# Refining a minibinder against a bacterial DNA repair methyltransferase

The starting design is a 67-residue helical minibinder that sits against bacterial methylated-DNA--protein-cysteine methyltransferase. Every structure and binding effect described here is computed, not measured.

Target: MERVIIKTPLGNTLIEGDHLGVSSISTKNISEEISTKIPNVLAEAVKQLQEYFDGSRKKFTFPIHLKGTEFQKKVWKSLLEIPFGKTTSYLEQSKKIGNTKAIRAIASANGKNPLSIVVPCHRVIGSDGSLTGFASGLWRKKWLLEHESPSPQQKLF

Starting design: QLSENYTMAELVIMFGEAMDDLDEGNEGALKVLIYINKLADRYPNFDKAYRLYKTDRDAFVEFVKQQ

The binder's first two helices cover target F71, K101, A102, A105 and S108, while binder D23 reaches target Q72 and K112. Target R104 lies among binder F15, N37, A40, D41, F46 and D47. Each candidate is made from the working design, the best so far.

## Candidate 1: G25N and D47G

Loop residue G25 grazes target T69, and D47, in helix 3, forms a salt bridge with target R104. Against the starting design, these replacements are predicted to leave a far poorer binder. No reliable pose emerges. Losing the carboxylate is a plausible cause, although the loop may also need glycine's flexibility.

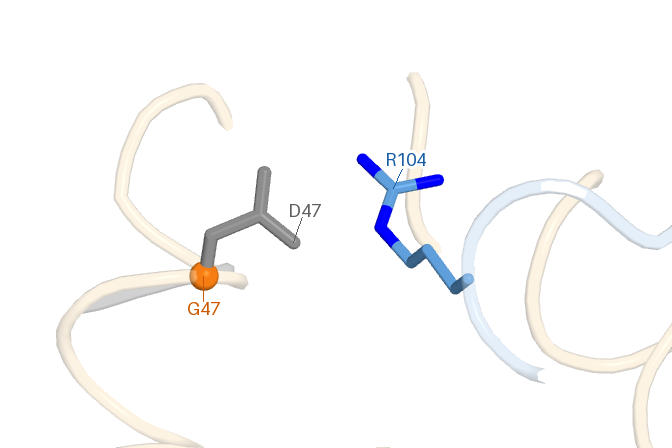
D47G laid onto the earlier pose beside target R104, with the old side chain gray, the new orange and the target blue. These views use one predicted model apiece and draw its polar contacts as dashes; a bond that most other predictions lack is treated as absent in the text.

## Candidate 2: I34F

I34, in helix 2, rests against target K101 and A102. The replacement sharply decreases predicted affinity, and the binder has no convincing placement. An aromatic ring is probably too bulky for this spot.

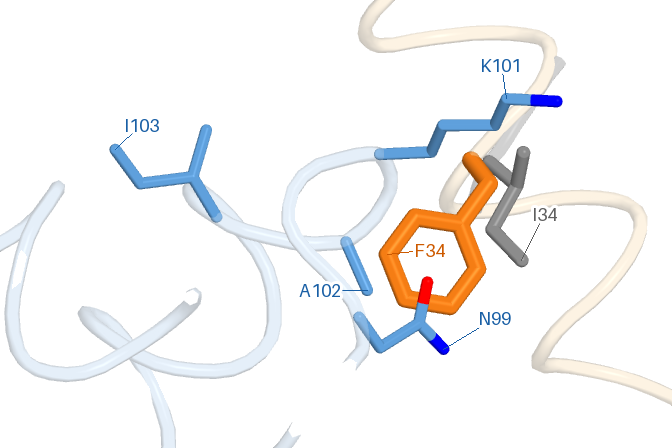
I34F laid onto the earlier pose near target K101 and A102.

## Candidate 3: R51T

R51, in helix 3, only brushes target T132. The computed verdict on R51T is stabilizing for binding, and it enters the working design. T51 makes no lasting target contact here, so contacts do not explain the gain. Shedding a positive charge near a basic surface may help.

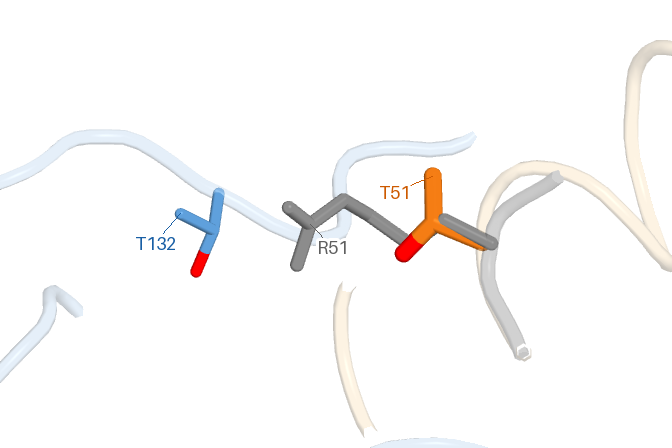
R51T near target T132.

## Candidate 4: L30I and N37L

In helix 2, L30 lies against target F71, while N37 hydrogen-bonds to target R104 and the K101 backbone. Predicted binding after these replacements is far worse than that of the working design, with no dependable pose. Leucine's side chain cannot form hydrogen bonds, which suggests a cause, but L30I may contribute.

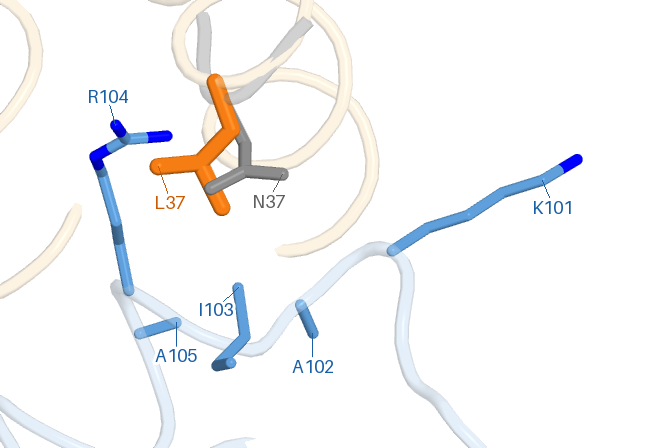
N37L laid onto the earlier pose near target K101 and R104.

## Candidate 5: E27P and A40T

Consider two replacements in helix 2, where E27 skims target T69, E70 and F71, and A40 fits against target R104. Together they greatly worsen modelled binding and leave the pose uncertain. Proline could disturb the helix, or branched threonine could crowd the arginine.

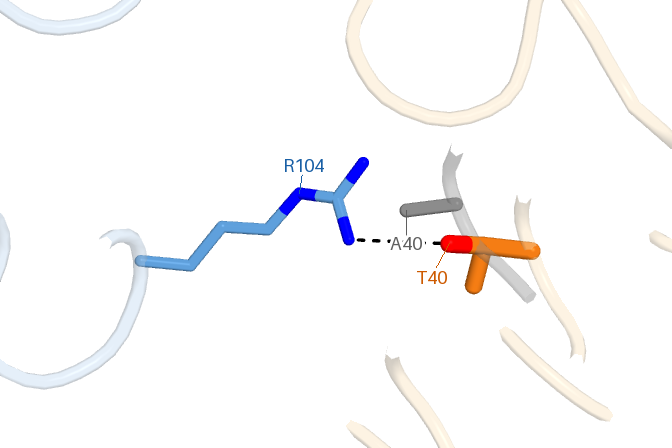
A40T beside target R104.

## Candidate 6: K54Q

K54, in helix 3, makes glancing contact with target S108. Against the working design, K54Q is predicted to give a better binder, and it is kept. Q54 lightly touches target S108 and K112. A neutral amide probably suits the neighborhood of K112 better than another positive charge does.

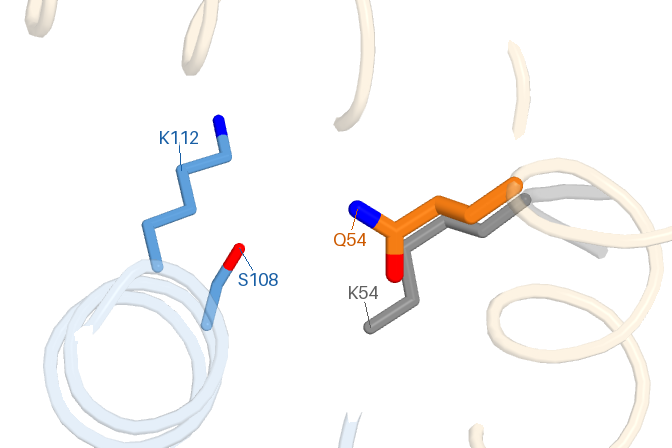
K54Q near target S108 and K112.

## Candidate 7: L22A and Q54L

L22, in helix 1, presses on target F71, and Q54 lies at the edge of target S108 and K112. The pair greatly decreases predicted affinity, and no trustworthy pose remains. Alanine may leave F71 poorly covered, while leucine brings a nonpolar group to a polar rim. Their effects cannot be separated.

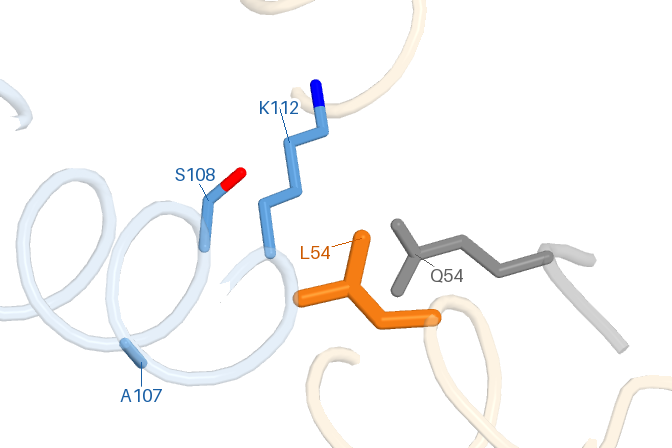
Q54L near target A107, S108 and K112.

## Candidate 8: N5D and Y6T

N5 and Y6 lie in a loop near the binder's N terminus, with no persistent target contact. The pair is predicted to stabilize binding and is carried forward. Neither new residue engages the target, but binder D47 now packs against target F134, and binder T51 against target G133. This suggests an indirect adjustment of helix 3, attributable to neither replacement alone.

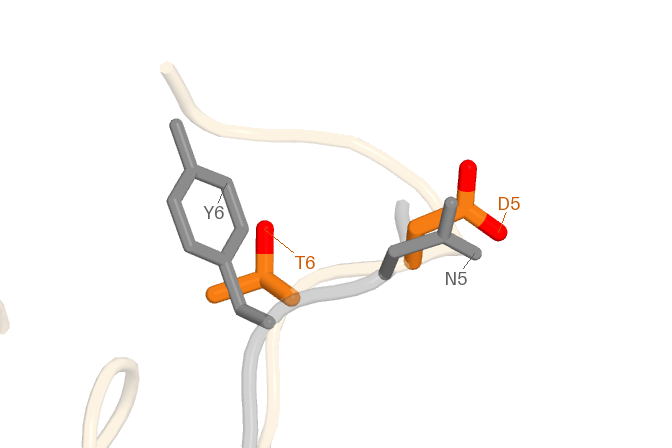
N5D and Y6T, with no target residue close enough to draw.

## Candidate 9: L33E and T51D

L33, in helix 2, covers target A105. T51 now both touches target G133 and hydrogen-bonds to its backbone. Modelled binding after these replacements is much worse than that of the working design, and the placement is unreliable. Burying glutamate against alanine is probably costly, and aspartate may not reproduce threonine's fit.

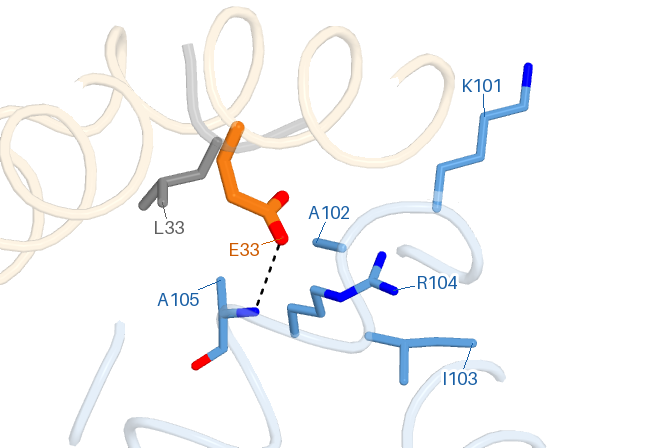
L33E near target R104 and A105.

## Candidate 10: Y43H and K48R

Consider replacing loop residue Y43 and helix 3 residue K48, neither of which holds a target contact. The pair improves predicted binding and joins the working design. H43 and R48 also stay clear of the target, so the contacts offer no explanation.

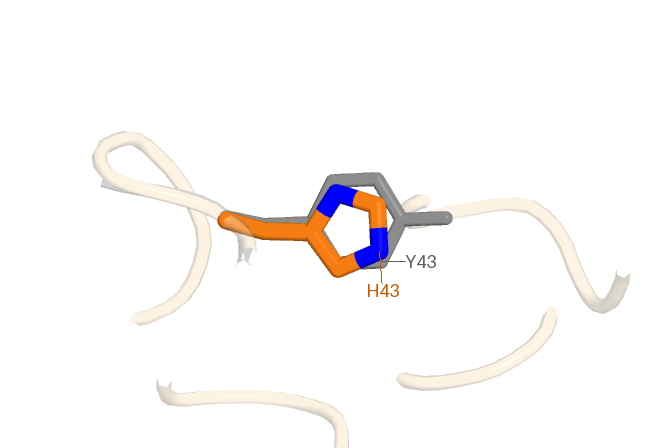
Y43H, with no target residue close enough to draw.

## Candidate 11: M19R and N37S

M19, in helix 1, lies across target A105 and S108. N37's hydrogen bonds now include the backbones of both target K101 and R104. Against the working design, this pair is predicted to make a far poorer binder, without a credible pose. Arginine puts charge into a snug packing site, and serine may be too short to replace asparagine. Either could be responsible.

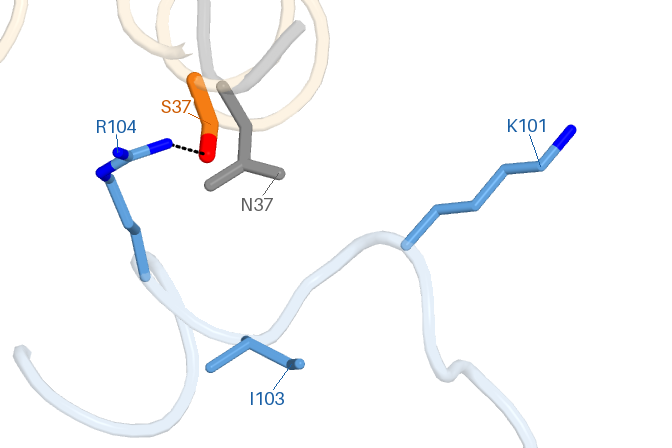
N37S near target K101, I103 and R104.

## Candidate 12: D41L

D41, in helix 2, forms a salt bridge with target R104. The replacement strongly decreases computed affinity. L41 makes no stable target contact, binder N37 loses some of its hydrogen bonding to R104, and binder F15 loses its packing on target F134. The salt bridge therefore seems to organize neighboring contacts as well as supply attraction.

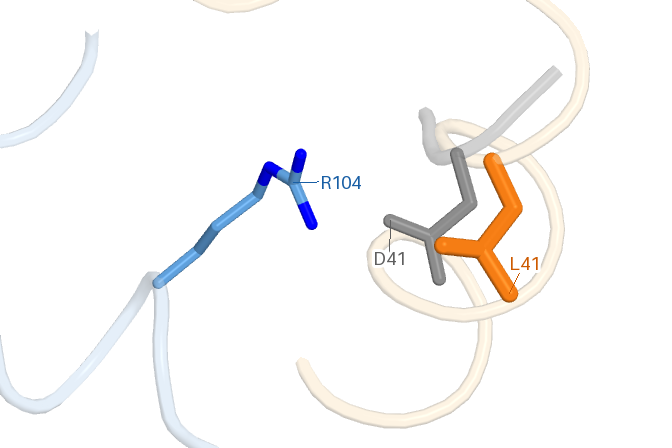
D41L beside target R104.

## Candidate 13: D47W

D47 pairs with the charge of target R104 and rests against target F134. The predicted verdict on D47W is strongly destabilizing, with no well-defined pose. Tryptophan removes the charge and adds considerable bulk. Glycine also removes that charge in candidate 1, so both results fit a need for the salt bridge.

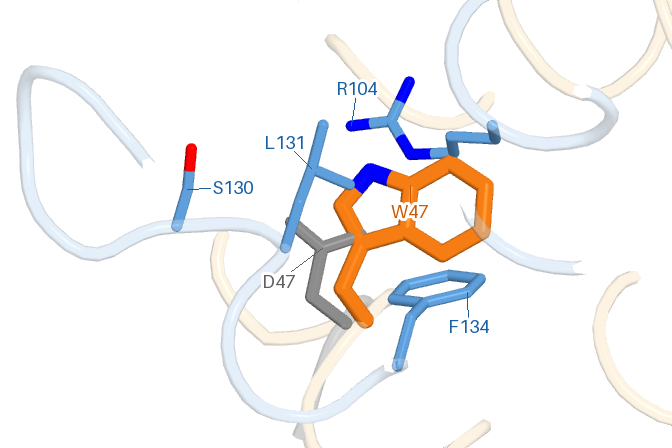
D47W laid onto the earlier pose near target R104, S130, L131 and F134.

## Candidate 14: N37L

N37 packs against target R104 and hydrogen-bonds to it and to the target backbone. Predicted binding after N37L alone is far worse than that of the working design, and the model finds no secure placement. Leucine is similar in size to asparagine, so the missing amide is the likely cause. This replacement could by itself account for candidate 4.

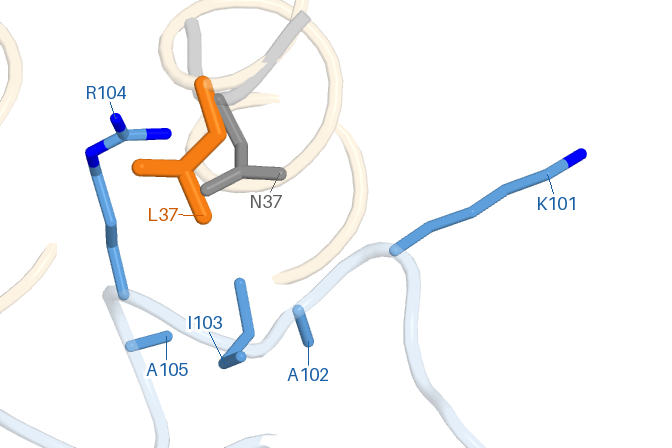
N37L laid onto the earlier pose near target K101, I103 and R104.

## Candidate 15: L22W and L33W

Consider tryptophan at both L22, which meets target F71, and L33, which meets target A105. The pair greatly worsens predicted binding, and the pose becomes doubtful. Both positions stay hydrophobic, so excess bulk at one or both is the likely problem.

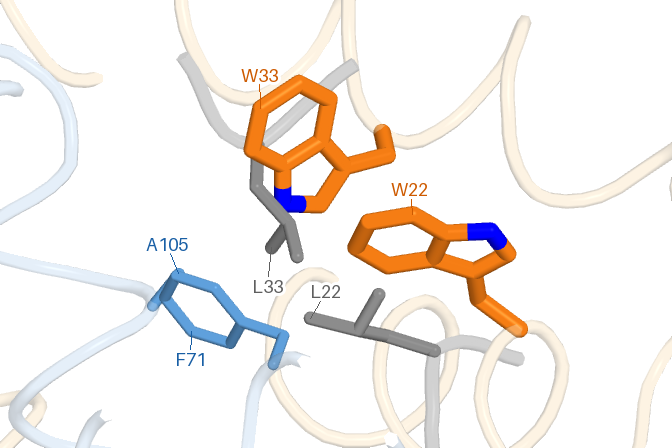
L22W and L33W laid onto the earlier pose near target F71 and A105.

## Candidate 16: N37S and Q54K

N37 bonds to target K101 and R104, while Q54 just reaches target S108. Against the working design, these replacements are expected to leave a much poorer binder. S37 still hydrogen-bonds to R104 but loses the packing and the bonds to the target backbone, and K54 has no regular contact. Binder F15, L33 and A40 also lose packing on target F134, A105 and R104, respectively. Serine probably reaches too little of the site, although reversing the favorable K54Q may contribute.

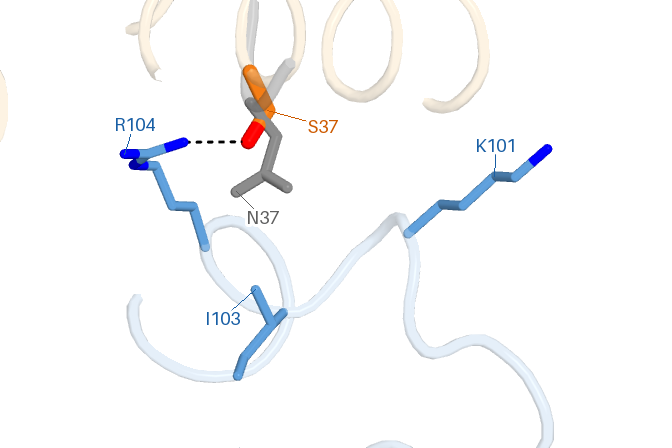
N37S beside target K101, I103 and R104.

## What the predictions favor

The best design overall is candidate 10, which carries N5D, Y6T, Y43H, K48R, R51T and K54Q. It is predicted to bind far better than the start, with a confidently modelled interface.

Final design: QLSEDTTMAELVIMFGEAMDDLDEGNEGALKVLIYINKLADRHPNFDRAYTLYQTDRDAFVEFVKQQ

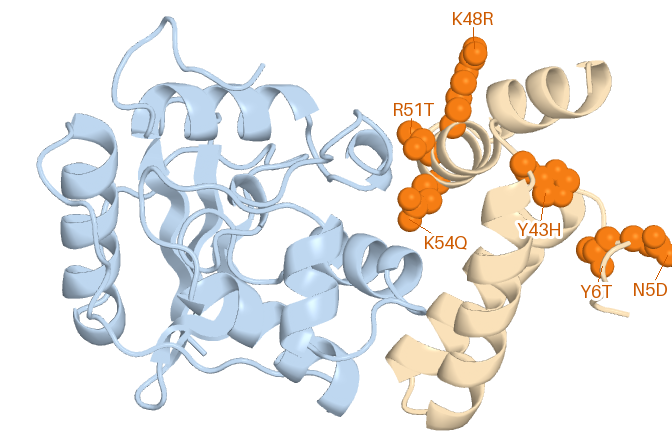
The final complex, with the target pale blue, the binder pale orange and the side chains that differ from the start as orange spheres.

The predictions favor a binder built around target R104. Carboxylates at binder positions 41 and 47 pair with its charge, asparagine at 37 bonds to it and the nearby backbone, and F15, A40 and F46 enclose it. Nonpolar replacements at 37, 41 and 47 are each strongly disfavored.

Around this center, the target appears to prefer medium-sized hydrophobic side chains: binder L22 and L30 on F71, I34 on K101 and A102, and L33 and M19 on A105. Added bulk or buried charge here is best avoided, although only I34F is tested alone. Binder D23 and Y50 supply further polar contacts, D23 with target Q72 and K112 and Y50 with target S108, but neither is varied.

The predicted gains come from the rim and from positions outside the interface. Near target G133 and K112, the models favor neutral polar side chains at binder positions 51 and 54 over the original basic ones, with the network around R104 left intact.